# Substitutions in a minibinder against a Sphingomonas MmcQ/YjbR protein

The target was a DNA-binding protein of the MmcQ/YjbR family, from Sphingomonas. Its site spanned two helical stretches and nearby loops, where a small hydrophobic patch lay among charged side chains.

Target sequence: MSFSWDEAVAFALTLPGVVVGAGAKGSTSPQLRGKQLISQGRAPETYVLRATLEEIVVLKETDPVTFWQTPQYEGWPTVLVNAAHADPDRVKLLISRAWWDRATLSQRRAYGDRP

Starting minibinder, 86 residues: SAEELAREIERTVEEMRRLGAAAATGRMRRKIEGIADAFADALASLQRKGLATEPNLRKLLPVTRRQLRRLQREAREDARRNPGAR

Backbone model:
């Protein structure tokens, strides 16, 4: 399974209120209310997600090939994704949750329960 | 069997959800629900990859049970700190 940066961006843009904004190295990044939901990583085929600290513990324990943190990210709600091994359905859930956690109360009510 | 282990993981996740529903505070409920969802996602992902094998699930089940025990302890502590929050 794989889930590329371009596929992750395309998915994020389907979420309410998500717009393209300036990303690293002149690239585009999907944003909600001025904050990036995902961003390109430094290494090829790598991107960065926001997720809760609790989710990150489980991700790293259950799929360490796909999900990791560098030492600078330890303790932060930021996890790296290996696009070449990523399960698309699992990453889409994570992006949707990052969106929901950033969304306004109005957007959450229209959307429903946290995904 | 792998099927039996998957059912045990699902039961452990459901126990987490019941613990979350009974939590003294909304913050504790949200934390427990997030962890339960993450383990449900992990099992579903193994199944989609064709990797929900007995060896893999024998590794996942203890991890899931350990997190449930940690959450039970945290929920008790949360209830002690918030006795009127029910």
């Amino acid at each position: 399974m794989s889930f590329s940066w371009d596929e992750a961006v395309a998915f994020a843009l389907t979420l309410p209120g998500v717009v393209v904004g300036a990303g690293a190295k002149g690239s585009t990044s999907p944003q909600l209310r001025g904050k990036q939901l995902i961003s390109q990583g430094r290494a090829p085929e790598t991107y960065v997600l926001r997720a809760t600290l609790e989710e990150i513990v489980v991700l790293k324990e259950t799929d360490p090939v796909t999900f990791w943190q560098t030492p600078q990210y330890e303790g932060w709600p930021t996890v790296l994704v290996n696009a070449a091994h990523a399960d698309p359905d699992r990453v889409k859930l994570l992006i949707s949750r990052a969106w929901w956690d950033r969304a306004t109360l109005s957007q959450r009510r229209a959307y429903g329960d946290r995904p | 069997s792998a099927e039996e282990l998957a059912r045990e993981i699902e039961r452990t996740v459901e126990e987490m959800r019941r613990l979350g529903a009974a939590a003294a505070t909304g913050r504790m409920r949200r934390k427990i629900e997030g962890i339960a969802d993450a383990f449900a996602d992990a099992l579903a992902s193994l199944q989609r990859k064709g990797l929900a094998t007995e060896p893999n699930l024998r590794k996942l089940l203890p991890v899931t049970r350990r997190q449930l025990r940690r959450l039970q302890r945290e929920a008790r502590e949360d209830a002690r700190r918030n006795p009127g929050a029910r």

Nothing was measured in a laboratory: every structure and outcome came from computational prediction.

In the starting complex, the binder's second helix lay along the site. Its Lys31 and Ile35 rested against target Glu54, Ala38 and Phe39 against target Val58, and Ala42 against target Thr62. Binder Asp41 paired with target Arg97, while Ser45, Arg48 and Lys49 faced an acidic cluster formed by target Asp63, Asp87 and Asp89. From the third helix, binder Val63 met target Glu61.

Every substitution was made in the binder, and each trial was built on and compared with the running best.

## Trial 1: Ile35 to Lys

Changing Ile35 to Lys was predicted to diminish binding sharply. Isoleucine had rested against target Glu54, and the variant could not be placed reliably. Lysine might seem a good partner for glutamate, but this position probably needed a branched hydrocarbon against the nonpolar stem of that side chain.

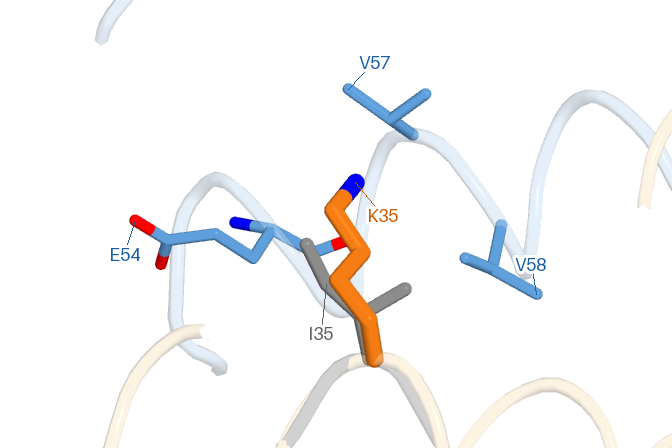
Ile35 to Lys, overlaid on the earlier pose, with the old side chain gray, the new one orange, and target Glu54, Val57 and Val58 blue. Only one of the repeated predictions is pictured each time, with dashes for its possible hydrogen bonds; the discussion ignores those that don't recur across predictions.

## Trial 2: Asp37 to Gly

Replacing Asp37 with Gly greatly diminished predicted binding. The aspartate had only grazed target Arg97 and Pro115. Glycine made no lasting contact, although the backbone of binder Ala38 gained a hydrogen bond to target Arg90. These contacts hardly explain the loss; glycine may have loosened the helix, or the negative charge may have mattered at a distance.

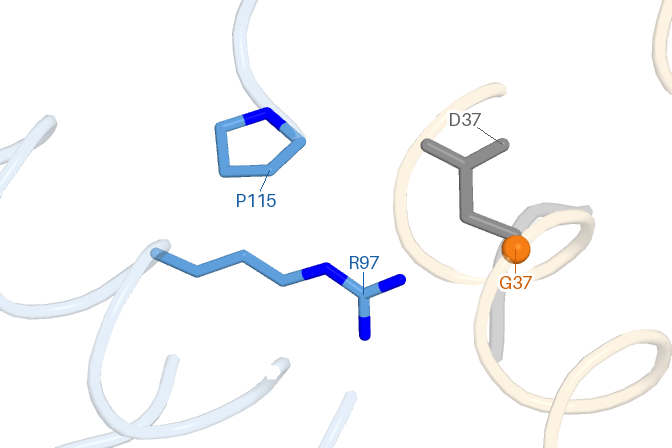
Asp37 to Gly, beside target Arg97 and Pro115.

## Trial 3: Asp37 to Tyr

Asp37 to Tyr was predicted to diminish binding severely. Light contact with target Arg97 and Pro115 gave way to a complex with no dependable arrangement. Since both a tiny and a bulky neutral residue fared badly, an acid near target Arg97 seemed useful.

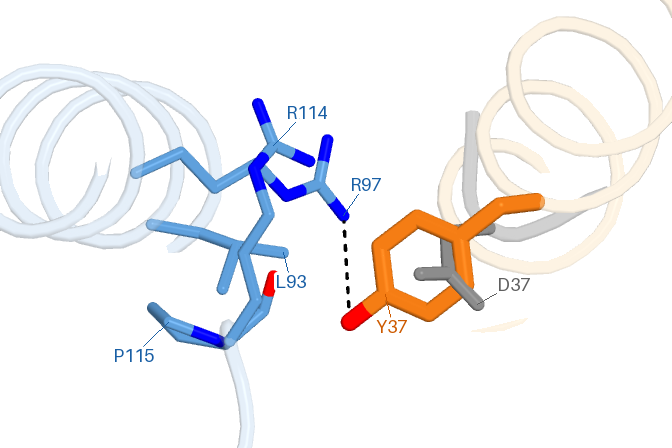
Asp37 to Tyr, with target Leu93, Arg97, Arg114 and Pro115.

## Trial 4: Ala42 to Gln, Ser45 to Lys and Val63 to His

Together, Ala42 to Gln, Ser45 to Lys and Val63 to His strongly diminished modelled binding. Previously, alanine had touched target Thr62, serine had hydrogen-bonded to target Asp87, and valine had met target Glu61. The variant had no reliable placement. Larger side chains may have crowded the interface, but none could be blamed individually.

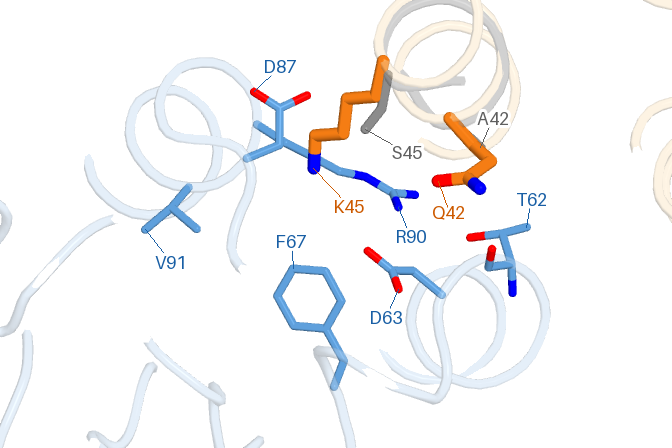
Ala42 to Gln and Ser45 to Lys, overlaid on the earlier pose near target Thr62, Asp63, Asp87 and Arg90.

## Trial 5: Asp41 to Asn, Lys49 to Arg and Gln67 to Ser

Combining Asp41 to Asn, Lys49 to Arg and Gln67 to Ser was predicted to diminish binding greatly. Asp41 had formed a salt bridge with target Arg97, Lys49 had met target Met1 and Asp63, and Gln67 had brushed target Val57 and Glu61. Neutralizing Asp41 was a plausible cause, but no trustworthy pose emerged to support that inference.

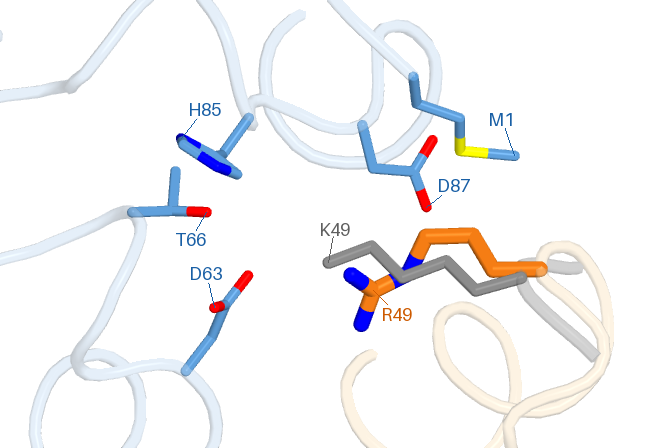
Lys49 to Arg, overlaid on the earlier pose near target Met1, Asp63 and Asp87.

## Trial 6: Lys49 to Arg

On its own, Lys49 to Arg was predicted to boost binding, and the variant became the running best. Arginine stayed against target Met1, though lysine's salt bridge to target Asp63 was absent from this model, so the contacts left the gain unexplained. The result suggested that the previous trial's loss involved one or both of its other substitutions.

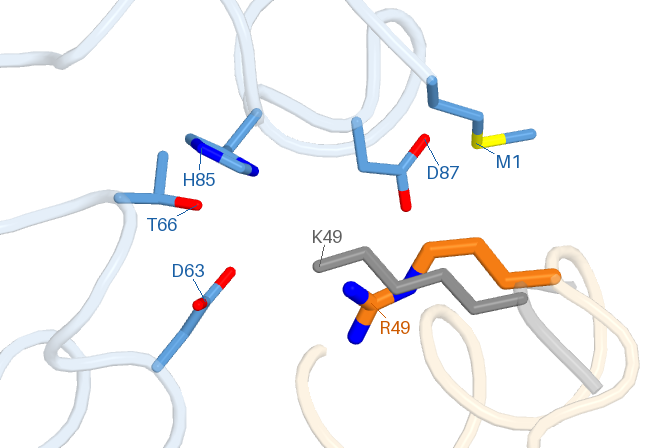
Lys49 to Arg, among target Met1, Asp63, Thr66, His85 and Asp87.

## Trial 7: Leu46 to Tyr

Substituting Tyr for Leu46 boosted predicted binding, and it was carried forward with Arg49. Leucine, on the second helix, had made no consistent target contact, whereas tyrosine hydrogen-bonded to the backbone of target Thr62. Its longer reach and terminal hydroxyl probably brought this position into the interface.

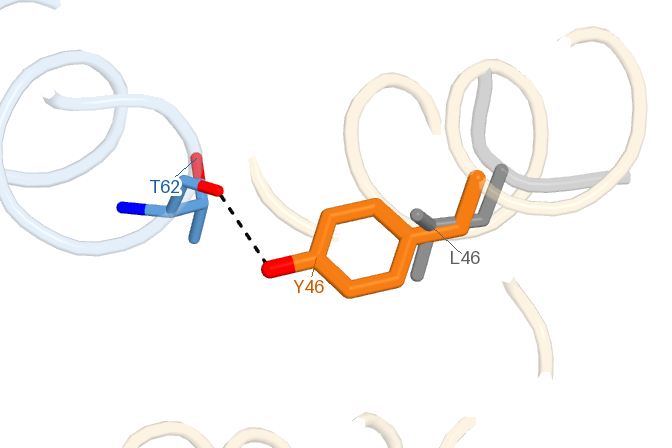
Leu46 to Tyr, beside target Thr62.

## Trial 8: Arg48 to Gln

With Arg48 changed to Gln, predicted binding diminished steeply. Arginine had formed salt bridges with target Asp87 and Asp89 and lain against the latter. Glutamine offered only a hydrogen bond to Asp89. A neutral amide was apparently a poor replacement for a positive group able to span neighboring carboxylates.

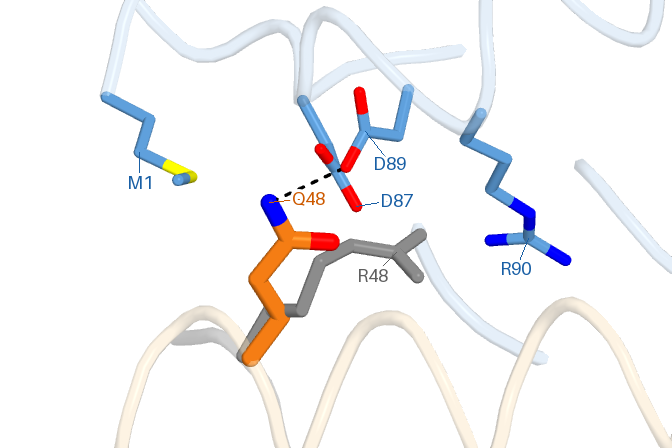
Arg48 to Gln, with target Met1, Asp87, Asp89 and Arg90.

## Trial 9: Asp37 to Glu

Asp37 to Glu left predicted binding about the same, so the running best kept aspartate. Either acid only skimmed target Arg97. Set against the glycine and tyrosine variants, this suggested that charge mattered more here than exact side-chain length.

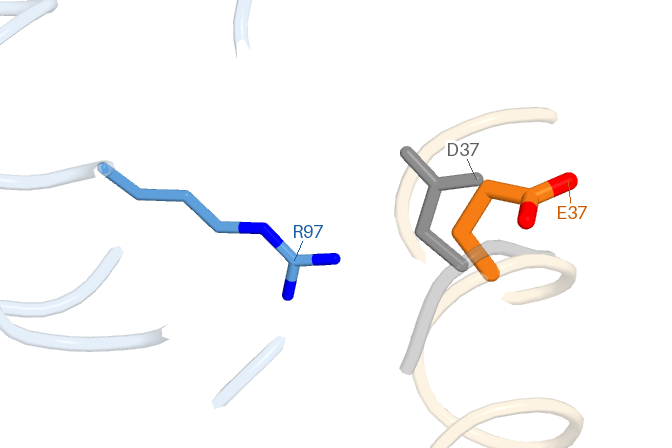
Asp37 to Glu, next to target Arg97.

## Trial 10: Ile35 to Lys

Ile35 to Lys, now in a binder carrying Tyr46 and Arg49, was again predicted to diminish binding sharply. Isoleucine had still leaned on target Glu54, and lysine once more left the binder's position uncertain. The gains farther along the helix evidently could not offset a charge at this hydrophobic position.

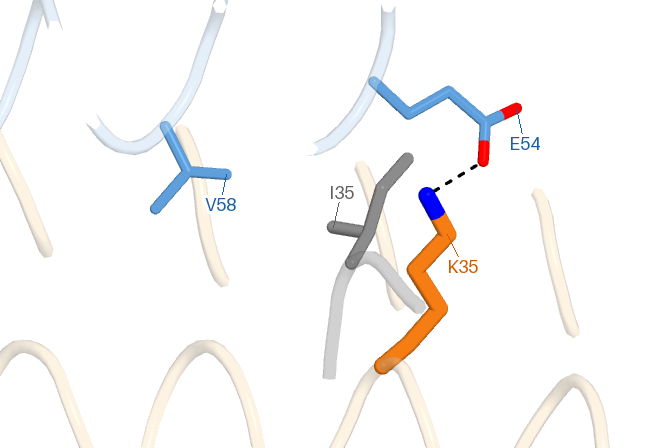
Ile35 to Lys, near target Glu54 and Val58.

## Trial 11: Lys31 to His, Phe39 to Val and Arg48 to Asn

The set of Lys31 to His, Phe39 to Val and Arg48 to Asn greatly diminished computed binding. Histidine stayed against target Glu54 and added a hydrogen bond to it. Valine reached target Val58 but not Thr62, both of which phenylalanine touched in the running best, and asparagine lost arginine's hold on target Asp87 and Asp89.

Elsewhere, binder Ile35 gained contact with target Val57, and binder Tyr46 lost its hydrogen bond. Binder Arg49, this time modelled with a salt bridge to target Asp63 in the running best, switched to target Asp87. Given trial 8, losing Arg48 probably contributed, though its share was not isolated.

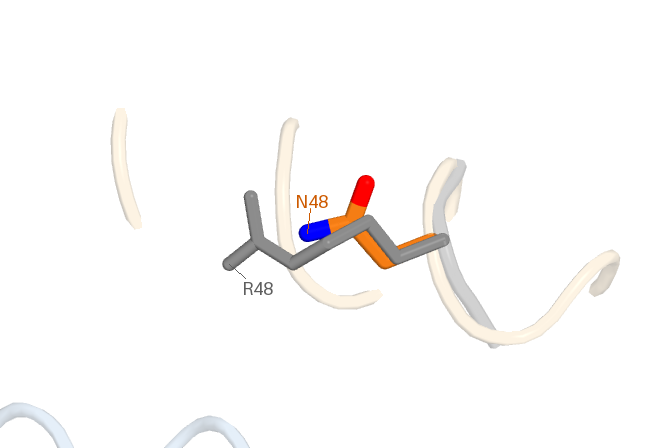
Arg48 to Asn, with the old binder overlaid on the new pose and no target residue near enough to draw.

## Trial 12: Asp41 to Glu, Leu60 to Glu and Gln67 to Val

Asp41 to Glu, Leu60 to Glu and Gln67 to Val were jointly predicted to diminish binding. Glu41 preserved the salt bridge to target Arg97 and added contact with target Leu93. On the third helix, Glu60 pressed against target Thr62, which leucine had only grazed, while Val67 lost glutamine's faint contact with target Val57 and Glu61. The cause was unclear, although an extra negative charge near an acidic stretch of the target may have been costly.

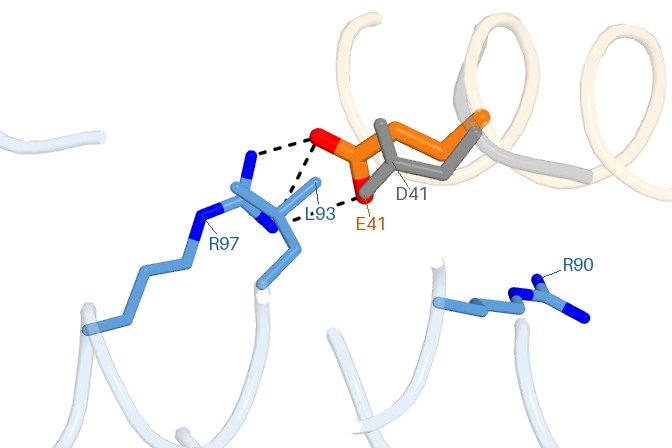
Asp41 to Glu, with target Arg90, Leu93 and Arg97.

## Trial 13: Gly34 to His, Asp41 to Gln and Tyr46 to Thr

When Gly34 to His, Asp41 to Gln and Tyr46 to Thr were combined, predicted binding diminished severely. Position 34 traded a glancing contact with target Glu55 for one with target Arg114. Gln41 touched target Leu93 but lost the salt bridge to target Arg97, which paired with binder Asp37 instead. Threonine lacked tyrosine's hydrogen bond to target Thr62, presumably for want of reach. Either lost interaction could have contributed.

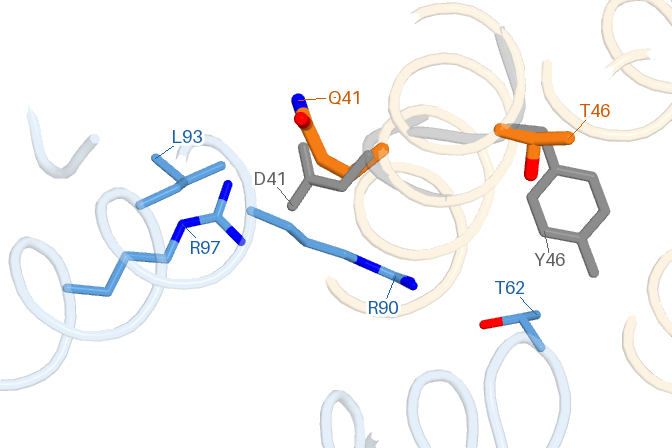
Asp41 to Gln and Tyr46 to Thr, with target Thr62, Arg90, Leu93 and Arg97.

## Trial 14: Asp37 to Asn, Ala38 to Leu and Arg49 to Tyr

Making Asp37 to Asn, Ala38 to Leu and Arg49 to Tyr together was predicted to diminish binding greatly. Asn37 still brushed target Arg97. Leu38 spread beyond alanine's partner, target Val58, to target Glu55, Leu59 and Arg97. Tyr49 touched target Met1 and hydrogen-bonded to target Asp87, removing a positive charge near target Arg90 but also the salt bridge to target Asp63.

Binder Lys31 gained a salt bridge to target Glu54, and the backbone of binder Gly34 bonded to target Arg97. Binder Asp41, however, lost its pairing with Arg97 and lay against target Arg90. The added contacts apparently did not repay the disrupted charge pairs.

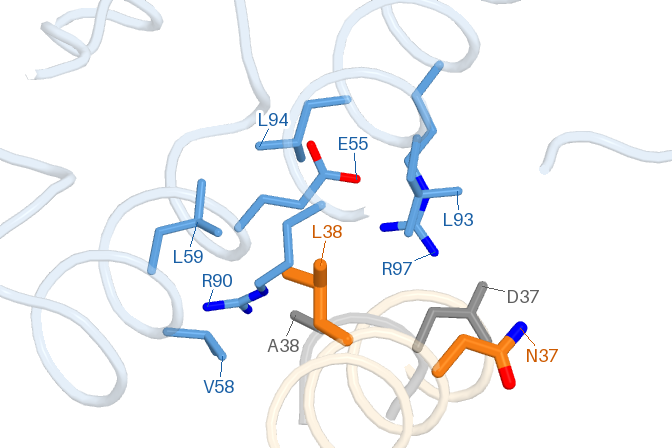
Ala38 to Leu and Asp37 to Asn, near target Glu55, Val58, Leu59 and Arg97.

## Trial 15: Asp37 to Glu, Phe39 to Met and Gln67 to Phe

Together, Asp37 to Glu, Phe39 to Met and Gln67 to Phe were predicted to boost binding, and all three entered the running best. Where aspartate had grazed target Arg97, Glu37 formed salt bridges with it and with target Arg114, despite lying near the like-charged target Glu55. Met39 kept the contacts with target Val58 and Thr62. Phe67 covered target Val57, Val58 and Glu61, a surface glutamine had scarcely reached.

Binder Ala38 and Asp41 also engaged target Arg90, while binder Val63 left target Glu61. Better burial of the hydrophobic patch and new charge pairing were both plausible causes. Glu37 alone had made little difference in trial 9, so any benefit from it seemed to depend on its companions.

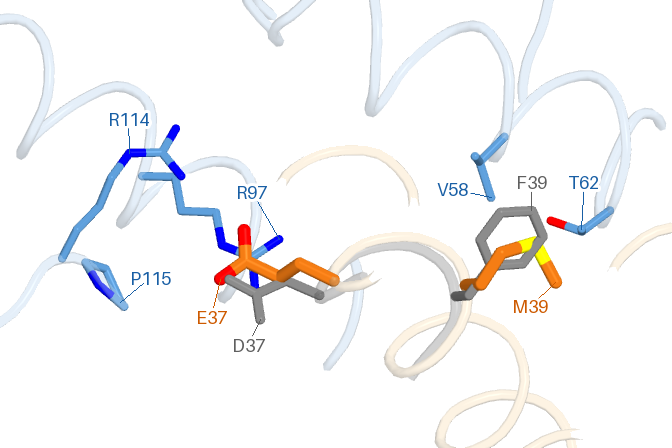
Phe39 to Met and Asp37 to Glu, with target Val58, Thr62, Arg97 and Arg114.

## Trial 16: Arg49 to Tyr

Arg49 to Tyr alone sharply diminished predicted binding. Arginine had lain against target Met1 and Asp87 and paired with target Asp63, whereas the variant could not be positioned with confidence. A rigid, neutral ring probably suited these acidic loops less well than a flexible cation.

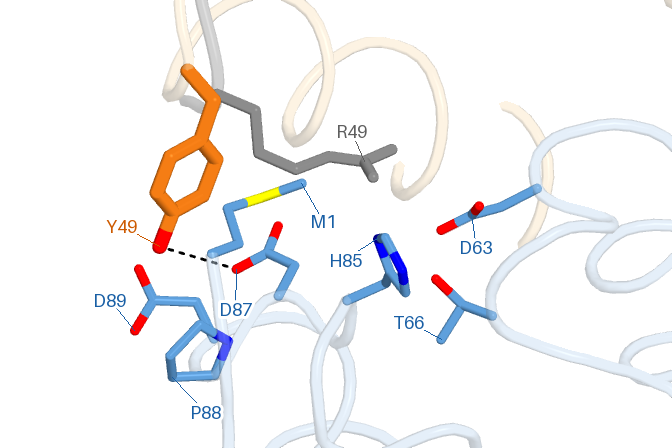
Arg49 to Tyr, near target Met1, Asp63, Asp87 and Asp89.

## Trial 17: Ala42 to Ser

Exchanging Ala42 for Ser had no appreciable effect on predicted binding, and alanine was retained. Serine remained against target Thr62 and added hydrogen bonds to it and to target Arg90. Those bonds may only have repaid the cost of taking a hydroxyl out of water.

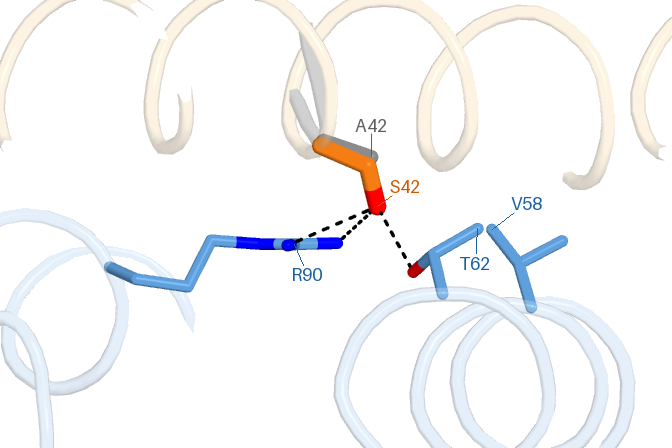
Ala42 to Ser, with target Val58, Thr62 and Arg90.

## Trial 18: Arg49 to Asp

The charge reversal Arg49 to Asp was predicted to diminish binding severely. Aspartate still touched target Met1 and hydrogen-bonded to its backbone, but the contacts with target Asp63 and Asp87 disappeared. Binder Ala38 and Asp41 also let go of target Arg90. Like the tyrosine result, this pointed to a need for positive charge at position 49.

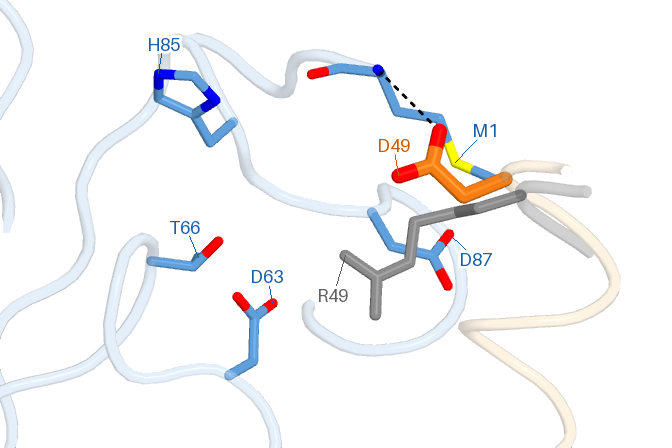
Arg49 to Asp, among target Met1, Asp63, Thr66, His85 and Asp87.

## Trial 19: Tyr46 to Phe

After Tyr46 was changed to Phe, predicted binding was essentially unchanged, and the running best kept tyrosine. Phenylalanine only brushed target Thr62 and could not hydrogen-bond to its backbone. This revised the reading of trial 7: the aromatic ring, more than its hydroxyl, probably accounted for the advantage over leucine.

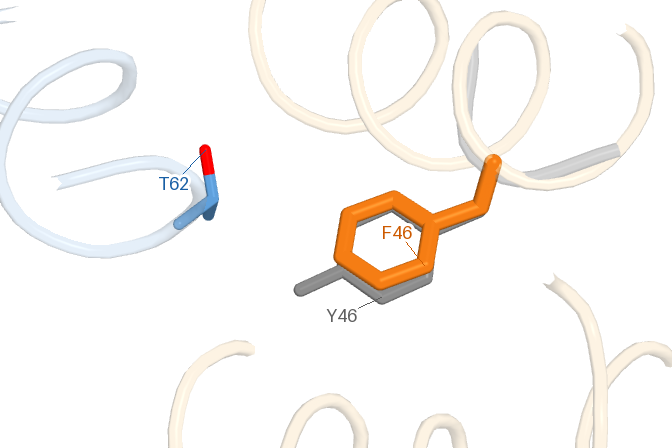
Tyr46 to Phe, beside target Thr62.

## The final design

The best design overall came from trial 15 and carried Asp37 to Glu, Phe39 to Met, Leu46 to Tyr, Lys49 to Arg and Gln67 to Phe. It was predicted to bind far better than the start. Its confidently modelled interface also placed binder Leu60 against target Thr62 and paired binder Arg66 with target Glu61.

Final sequence: SAEELAREIERTVEEMRRLGAAAATGRMRRKIEGIAEAMADALASYQRRGLATEPNLRKLLPVTRRFLRRLQREAREDARRNPGAR

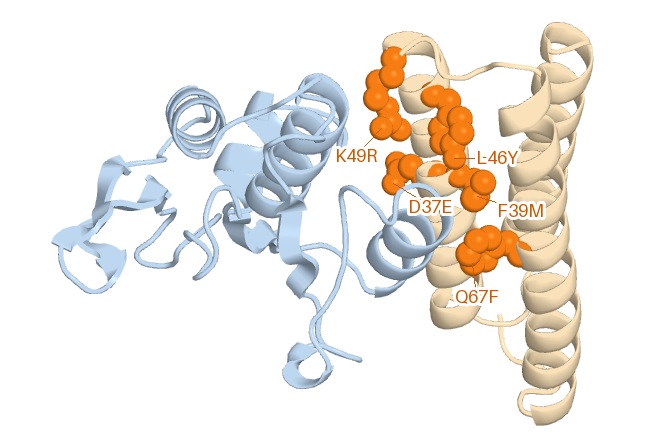
The whole final complex, with the target pale blue, the binder pale orange, and side chains that differ from the start as orange spheres.

## What this target wanted from a binder

The predictions favored nonpolar cover for the target helix running from Glu54 to Thr62. Binder Ile35 supplied part of it, joined by Met39 and Phe67, which were tested only as part of a group. Beside target Thr62, a small residue (Ala or Ser) suited binder position 42, and an aromatic one (Tyr or Phe) suited position 46.

Around that patch, they favored complementary charges: arginines at binder positions 48 and 49 facing target Asp63, Asp87 and Asp89, and acids at binder positions 37 and 41 facing target Arg97.

The clearest binder changes to avoid, by prediction, were lysine at 35, glycine or tyrosine at 37, and loss of positive charge at 48 or 49. Neutralizing position 41 or enlarging 38, 42 or 45 with long side chains also accompanied large predicted losses, though only in combination with other substitutions.